Redesigning an antibody Fv against a GIN domain protein

We start with an antibody Fv that sits across the strands and loops of a GIN domain-containing protein from Xanthomonadaceae.

The target, possibly a single domain of that protein: LVGSGDLKAREVHGAAEVAKVQSGEIKLHGVAGNIKIGTIGSGDVDIRDVQGNVNVESVASGALNVRKVRGDLSVAHKGSGDIDVSEVSGSTRVPTDK

The starting design: VH: QVQLVQSGAEVKKPGASVKVSCKASGYSFTYSNIHWVRQAPGQGLEWIGKIWSPSGETHFNQKFEDRATLTVDRSTSTVYMELSSLRSEDTAVYYCAKRPVAALAYWGQGTTVTVSS VL: DIQMTQSPSSLSASVGDRVTITCRTSGNVYSKVAWYQQKPGKAPKLLIYNANTLQDAVPSRFSGSGSGTDYTLTISSLQPEDFATYYCQHYYDSPFTFGGGTKVEIK

Predicted complex (target, then binder):
């Protein structure tokens, strides 16, 4: 759980899991394992250089920026927020229906 | 390097429509959002709306919802903003912009739209 | 819609002065506030986001503060290149809205 505070992590040797991001800013750069994020409210999440998969349950009004993922990327639900994704080696599954 | 390059200046009469293009270059266009903002002469900035490239899903400032249309051509990495039923108060510089982090960090050079009778 | 009330609308200052610009919101925006600098004929340039985070390559004389409904941009020692118009903006929810702008002029 990350409330309105910020979290910055670089060169994480294992996995990272964040249940909820409210209004804070999360930066996860250089992650060897998988990343799992539950809900992104109005906060902002920047993910880069992941060796595993990235799974995000939902993005409400905040932002999700993902770059350089060796595995798969999935985002189950998207509200009015912005999602920006590039350089995913596996599959990319993001909401594409209106 | 992310770049947004917009089409050239336009002069229109009241009642006409204008369509401004914004060509993106860089890695993120396929899964990205483009925002549109305008600025009347001597005035501040006004957010028009945004478009989500994969689906074409749009969100507008209610002020423009009835007259503005955003479309995307994924094959050319280009977004279009069309404003119909133009009035003199629509005279403005129209910008496209991109929010890869939190706020609008990348902006096009602007397109001047002049509406005169 | 959340409105941004920016003050002052203009100010005159000398090189070296400390400049403070304020922005008041009609509802809580939870620090989702950006500050932009704009020079004539140019697109806005992002300075500050998340209320107090400096964008890359922006000089450290620029700083942001505030929470809830009250936000401030400060230039600690004004330089010749800082004469411009400054805008606050919230990006908490749709629609995004901007303040009316503050023109900073040479005294």
């Amino acid at each position: 759980l990350v409330g309105s505070g910020d979290l910055k992590a670089r060169e994480v040797h294992g996995a990272a899991e964040v249940a909820k991001v409210q209004s804070g800013e999360i930066k996860l750069h250089g992650v060897a394992g998988n990343i799992k994020i539950g809900t992104i409210g109005s906060g902002d999440v920047d993910i880069r250089d992941v060796q595993g998969n990235v799974n995000v349950e939902s993005v409400a009004s905040g932002a999700l920026n993902v770059r350089k993922v060796r595995g798969d990327l999935s985002v189950a639900h998207k509200g009015s927020g912005d999602i920006d994704v590039s350089e995913v080696s596996g599959s990319t599954r993001v909401p594409t229906d209106k | 390097q992310v770049q947004l390059v917009q089409s050239g200046a336009e002069v229109k009469k009241p009642g006409a429509s204008v369509k401004v293009s914004c060509k993106a270059s860089g890695y993120s266009f396929t899964y990205s959002n483009i925002h549109w903002v305008r600025q009347a002469p001597g005035q501040g900035l006004e957010w028009i709306g945004k478009i989500w490239s994969p689906s074409g899903e749009t969100h507008f400032n209610q002020k423009f919802e009835d007259r503005a249309t955003l479309t995307v051509d994924r094959s050319t990495s280009t977004v279009y903003m069309e404003l119909s039923s133009l009035r003199s108060e629509d005279t403005a510089v129209y910008y496209c912009a991109k929010r890869p982090v939190a706020a609008l960090a990348y902006w096009g050079q602007g397109t001047t739209v002049t509406v005169s009778s | 819609d959340i409105q941004m009330t920016q003050s002052p609308s203009s100010l005159s200052a000398s090189v070296g002065d400390r400049v403070t610009i304020t922005c008041r919101t009609s509802g809580n925006v939870y620090s989702k506030v950006a500050w932009y600098q704009q020079k004539p004929g140019k697109a806005p340039k992002l300075l500050i986001y998340n209320a107090n985070t400096l964008q890359d390559a922006v000089p450290s004389r620029f700083s942001g503060s505030g929470s809830g409904t009250d936000y401030t941009l400060t230039i600690s020692s004004l330089q010749p290149e800082d004469f411009a118009t400054y805008y606050c903006q919230h990006y908490y929810d749709s629609p995004f809205t901007f303040g009316g702008g503050t023109k900073v002029e040479i005294k």

Every structure and outcome here comes from computation, with nothing measured at the bench. H: and L: mark the antibody's heavy and light chains, and residues without a prefix belong to the target. Numbering is sequential along each chain, rather than by an antibody scheme.

Look first at the target's acidic patch. D82 meets H:K50 and H:H35, D84 pairs with H:K98, and D44 forms salt bridges with H:R99 and L:K32. Beside it lies a more hydrophobic surface, where H:Y31 rests against V85, T92 and V94, and H:W52 against K78, I83 and V94. Each mutant is built on the running best and compared with it, beginning with this design.

1. H:N33S ranks about level with the start. In CDR-H1, the asparagine lies against D82 and hydrogen bonds to the backbone of I83. The shorter serine gives up those contacts and bonds to D82 instead, so one polar interaction may be compensating for another. We keep the starting design.

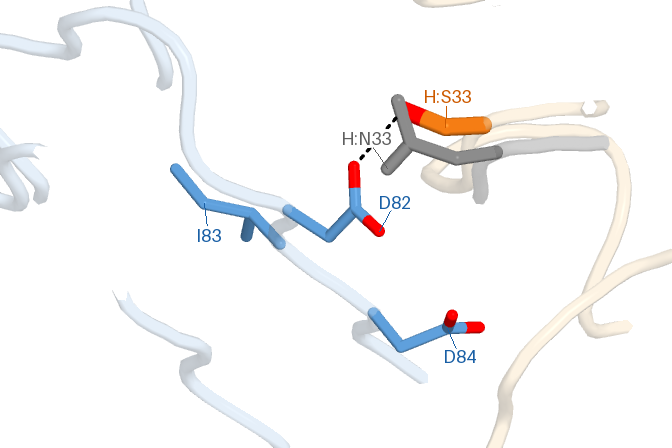
H:N33S beside D82, I83 and D84, with the old side chain in gray, the new one in orange and target residues in blue. Here and below, any dashes link polar atoms that lie close in one sampled model; the discussion ignores those that don't recur across predictions.

2. H:W52F/H:R99A is predicted to destabilize the complex severely. Phenylalanine shrinks the CDR-H2 ring that covers K78, I83 and V94 and lacks tryptophan's hydrogen bond donor, while alanine removes the CDR-H3 charge that pairs with D44. Either loss could matter, but the mutant cannot be placed reliably on the target, so we have no new contacts to inspect.

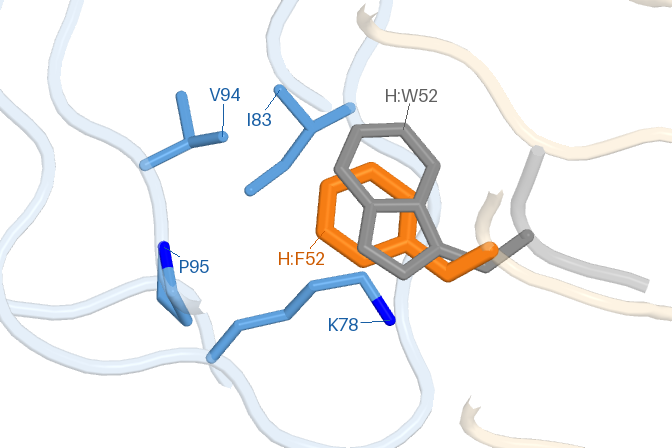
H:W52F with target residues K78, I83, V94 and P95.

3. H:Y27F/H:Y31F leaves predicted affinity essentially unchanged. Both changes remove a hydroxyl from CDR-H1. Neither H:Y27 nor H:F27 makes lasting contact with the target, and H:F31 preserves the backbone hydrogen bond with V85 and the fit against V85, T92 and V94. The hydroxyls appear dispensable, and the running best stays as it is.

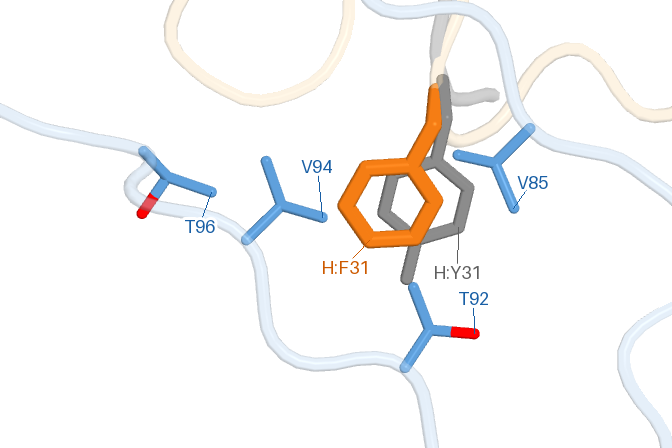
H:Y31F with the target's V85, T92, V94 and T96.

4. H:N33F is expected to hurt. A bulky ring replaces the small amide next to D82, and it cannot supply the side-chain hydrogen bond to the I83 backbone. Poor fit in a polar spot is a reasonable guess, although the calculation yields no trustworthy pose to confirm it.

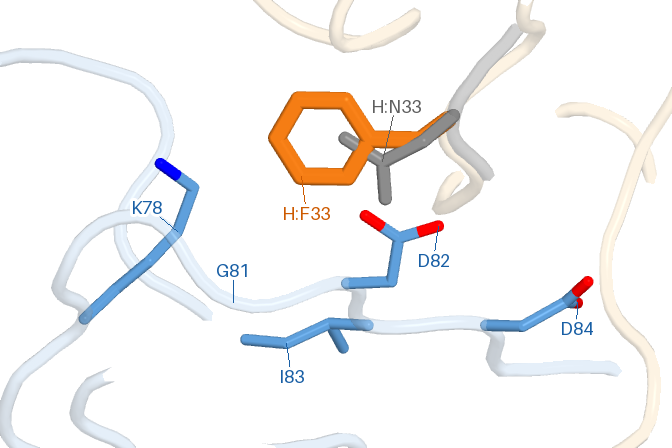
H:N33F with target residues K78 and G81 through D84.

5. With L:T53D, the ranking hardly moves. This CDR-L2 threonine only grazes E25. Aspartate gains a salt bridge with K8 but also brings its negative charge close to E25, and the attraction and repulsion may cancel. We do not carry it forward.

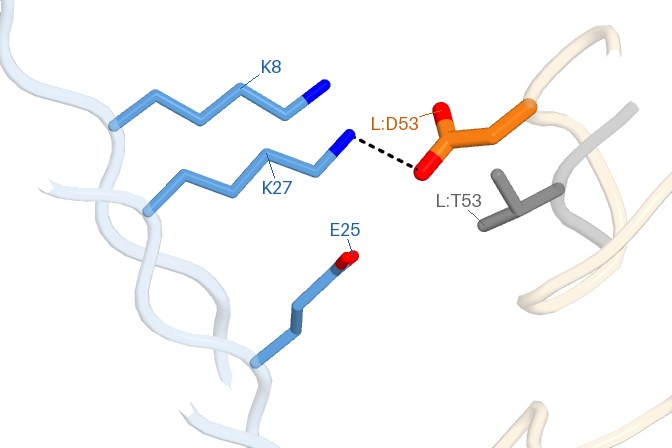
L:T53D with K8, E25 and K27 of the target.

6. H:P100D is favored by the calculation. The CDR-H3 proline hydrogen bonds to N65 through its backbone, whereas the aspartate only brushes R48, N65 and R67. Elsewhere, L:N50 settles against E25 and H:E57 leaves the target's K98. A negative charge near two arginines is plausibly useful, though such light contacts do not fully explain the gain. This mutant becomes the running best.

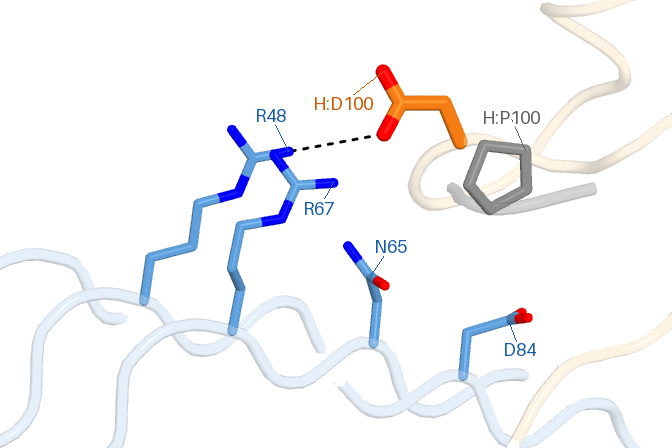
H:P100D with target residues R48, N65, R67 and D84.

7. For H:S28T/H:R99I, predicted affinity falls. Threonine in CDR-H1 touches S86 just as serine does. In the running best, H:R99 forms salt bridges with both D44 and D82; isoleucine still leans on D82 but makes neither bridge. H:N33 also loses a backbone hydrogen bond to D84. The missing charge is the likelier cause, though the two changes are not tested apart.

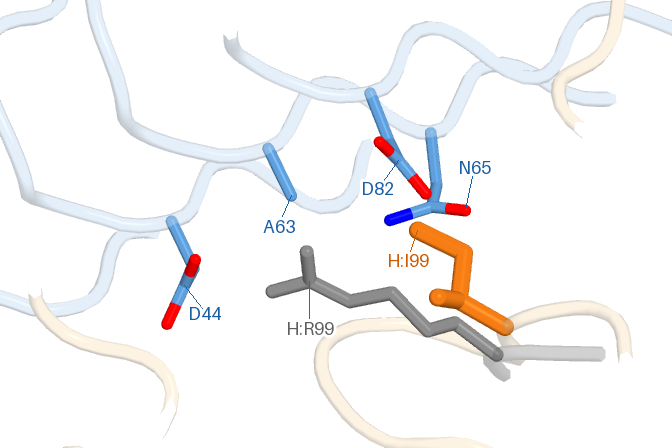
H:R99I with the target's D44, A63, N65 and D82.

8. H:Y31E/L:Y49F ranks far below the running best. Glutamate puts a charge where tyrosine covers V85, T92 and V94, a largely nonpolar surface on which burying it should be costly. In the light-chain framework, phenylalanine lacks the hydroxyl with which L:Y49 can bond to K27. No dependable pose emerges, so both explanations remain inferences.

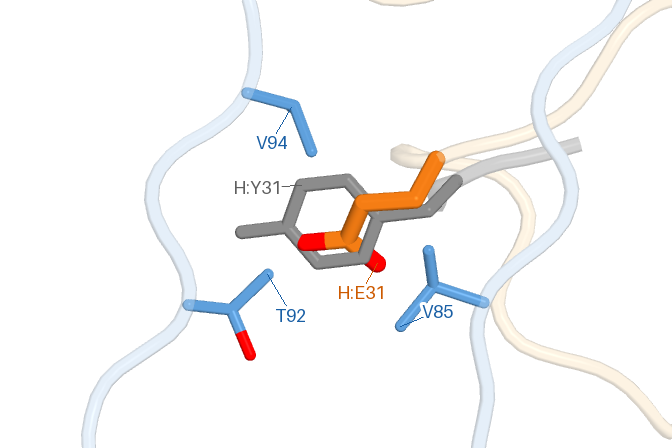
H:Y31E with target residues V85, T92 and V94.

9. H:N33F/L:Y91F is strongly disfavored by the calculation. H:F33 presses against K78, G81 and D82, but asparagine's hydrogen bonds to I83 and D84 are gone. In CDR-L3, the faint contact of L:Y91 with D44 disappears. Other losses follow, including H:S55 with T96, L:N50 with E25 and the bond from L:K32 to the S23 backbone. Together with mutant 4, this suggests that a ring is a poor substitute for H:N33.

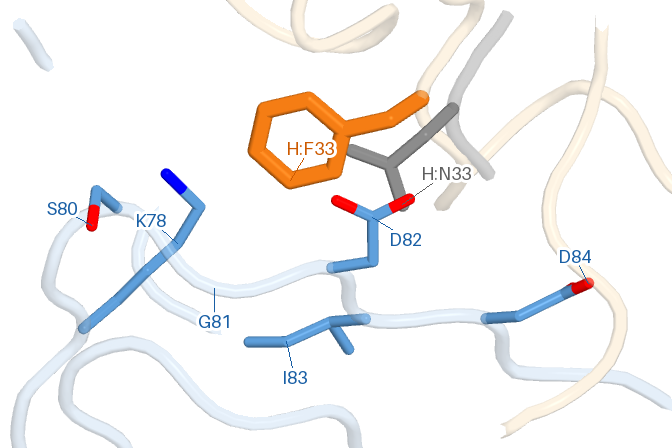
H:N33F with target residues K78 and S80 through D84.

10. H:Y31W/L:K32R is predicted to destabilize the complex. Tryptophan keeps tyrosine's contacts with V85, T92 and V94. Arginine in CDR-L1 retains the D44 salt bridge and the bond to the S23 backbone, though it no longer nestles against S23. Meanwhile H:W52 moves its hydrogen bond from the backbone of P95 to that of I83 and gains packing with P95 and T96. With so much preserved, the contacts offer no clear reason for the drop.

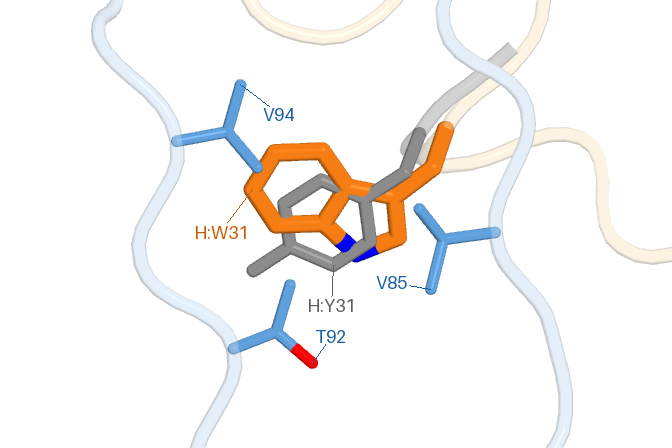
H:Y31W with V85, T92 and V94 of the target.

11. H:N33S, now on the design carrying H:D100, ranks lower. Serine again bonds to D82, but the asparagine it replaces now has a backbone hydrogen bond to D84 on top of its original contacts. There may simply be more to lose than in mutant 1. Notice that a change that is neutral in one background need not be neutral in another.

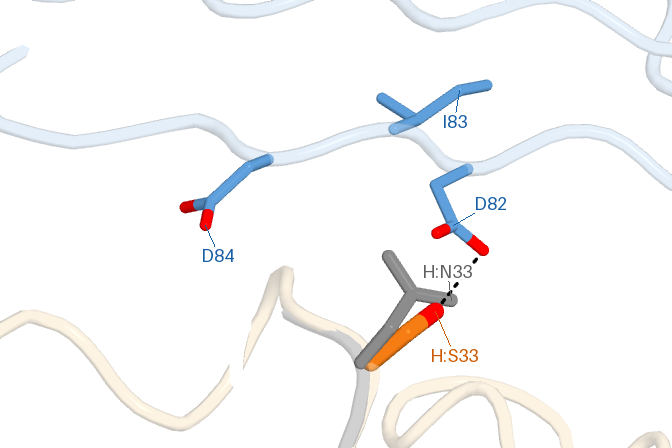
H:N33S with the target's D82, I83 and D84.

12. With H:W52E/H:K98I, predicted affinity falls sharply. Glutamate removes the large ring that lies on K78 and I83 and bonds to the P95 backbone, and it adds negative charge near an acidic patch. Isoleucine removes a CDR-H3 lysine that by now makes only glancing contact with D84. The mutant's placement is uncertain; I suspect the tryptophan matters more, but we cannot separate the two.

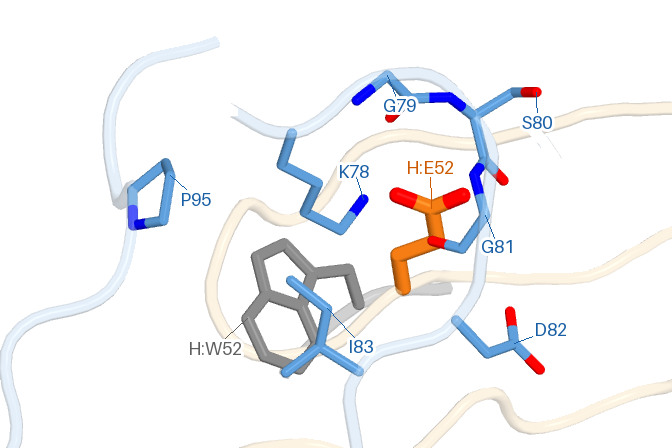
H:W52E laid onto the earlier design's pose, with target residues K78 through I83 and P95.

13. H:Y31I/H:A102G is expected to help. Isoleucine keeps the backbone bond with V85 and the packing on V85, T92 and V94, and it also reaches I83. Glycine in CDR-H3 eases away from D44. Around them, H:N33 gains another hydrogen bond to D84, and H:W52 switches its bond from the P95 backbone to that of I83. A compact, branched side chain may seat CDR-H1 better, though the glycine could contribute too. Both changes enter the running best.

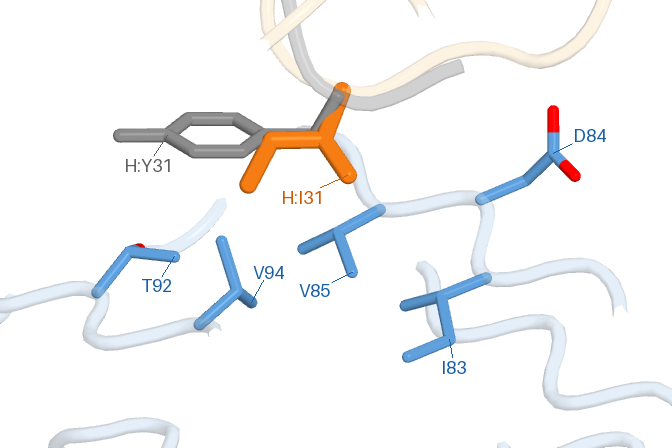
H:Y31I with target residues I83, D84, V85, T92 and V94.

14. H:I31Y/L:Y91F is disfavored by the calculation. The restored tyrosine does not reach I83, H:N33 loses its bonds to D84, and the H:W52 hydrogen bond returns to P95. H:K50 gains a bond to the G81 backbone but comes near the like-charged K78. This fits a preference for H:I31, with a caveat: the light-chain change also trades a slight touch on D44 for slight touches on S42 and S61. We keep H:I31 and L:Y91.

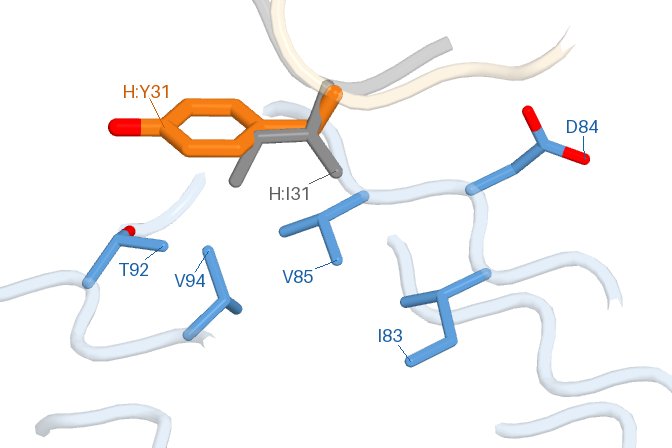
H:I31Y with the target's I83, D84, V85, T92 and V94.

15. For H:S55N/H:V101P, predicted affinity rises. In CDR-H2, asparagine keeps serine's contact with T96 and adds a hydrogen bond to its backbone. In CDR-H3, proline rests against both D44 and D46, where valine meets only D46, and its ring may also stiffen the loop. Either change could account for the gain, and both are kept.

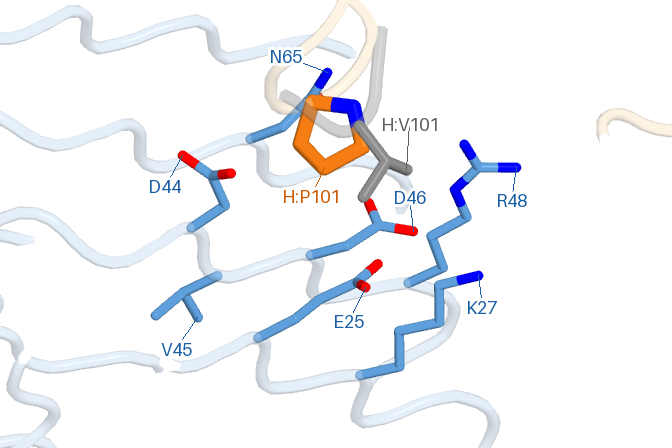
H:V101P with target residues including D44, D46, R48 and N65.

That gives us the best design overall, H:Y31I/H:S55N/H:P100D/H:V101P/H:A102G. It ranks far higher than the start, and its interface is predicted with confidence.

The final design: VH: QVQLVQSGAEVKKPGASVKVSCKASGYSFTISNIHWVRQAPGQGLEWIGKIWSPNGETHFNQKFEDRATLTVDRSTSTVYMELSSLRSEDTAVYYCAKRDPGALAYWGQGTTVTVSS VL: DIQMTQSPSSLSASVGDRVTITCRTSGNVYSKVAWYQQKPGKAPKLLIYNANTLQDAVPSRFSGSGSGTDYTLTISSLQPEDFATYYCQHYYDSPFTFGGGTKVEIK

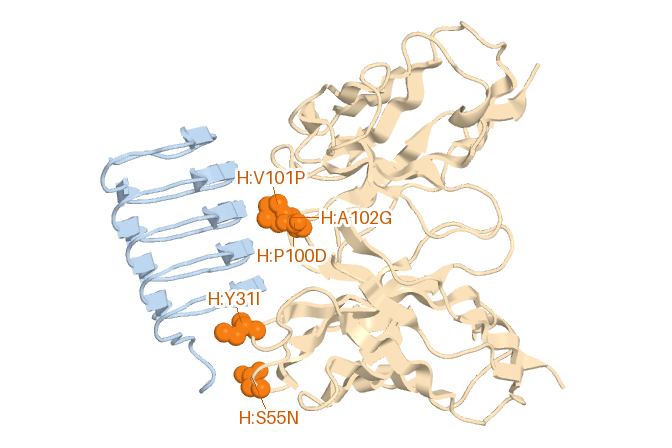
The whole final complex, with the target in pale blue, the binder in pale orange and side chains that differ from the start as orange spheres.

So what does this target want? Over its acidic patch, the predictions favor positive charges and hydrogen bond donors. The final model has H:R99 on D44 and D82, H:K50 and H:H35 on D82, H:K98 on D84 and L:K32 on D44, although none of these is tested alone. H:N33 is best left as a small amide that bonds along the strand at I83 and D84.

Over the hydrophobic surface around I83, V85 and V94, they favor branched H:I31 beside the broad ring of H:W52, with polar H:N55 reaching the T96 backbone. In CDR-H3 they favor acidic H:D100, the only gain traced to a single change. It ends up paired with R48 and bonded to N65, despite the nearby D46, and is followed by compact H:P101 and H:G102.

What the predictions advise against most directly is phenylalanine in place of H:N33, or serine there once H:D100 is present. Paired changes also warn against shrinking or charging H:W52, stripping the charge from H:R99, and putting an acid where H:I31 meets the target's valines.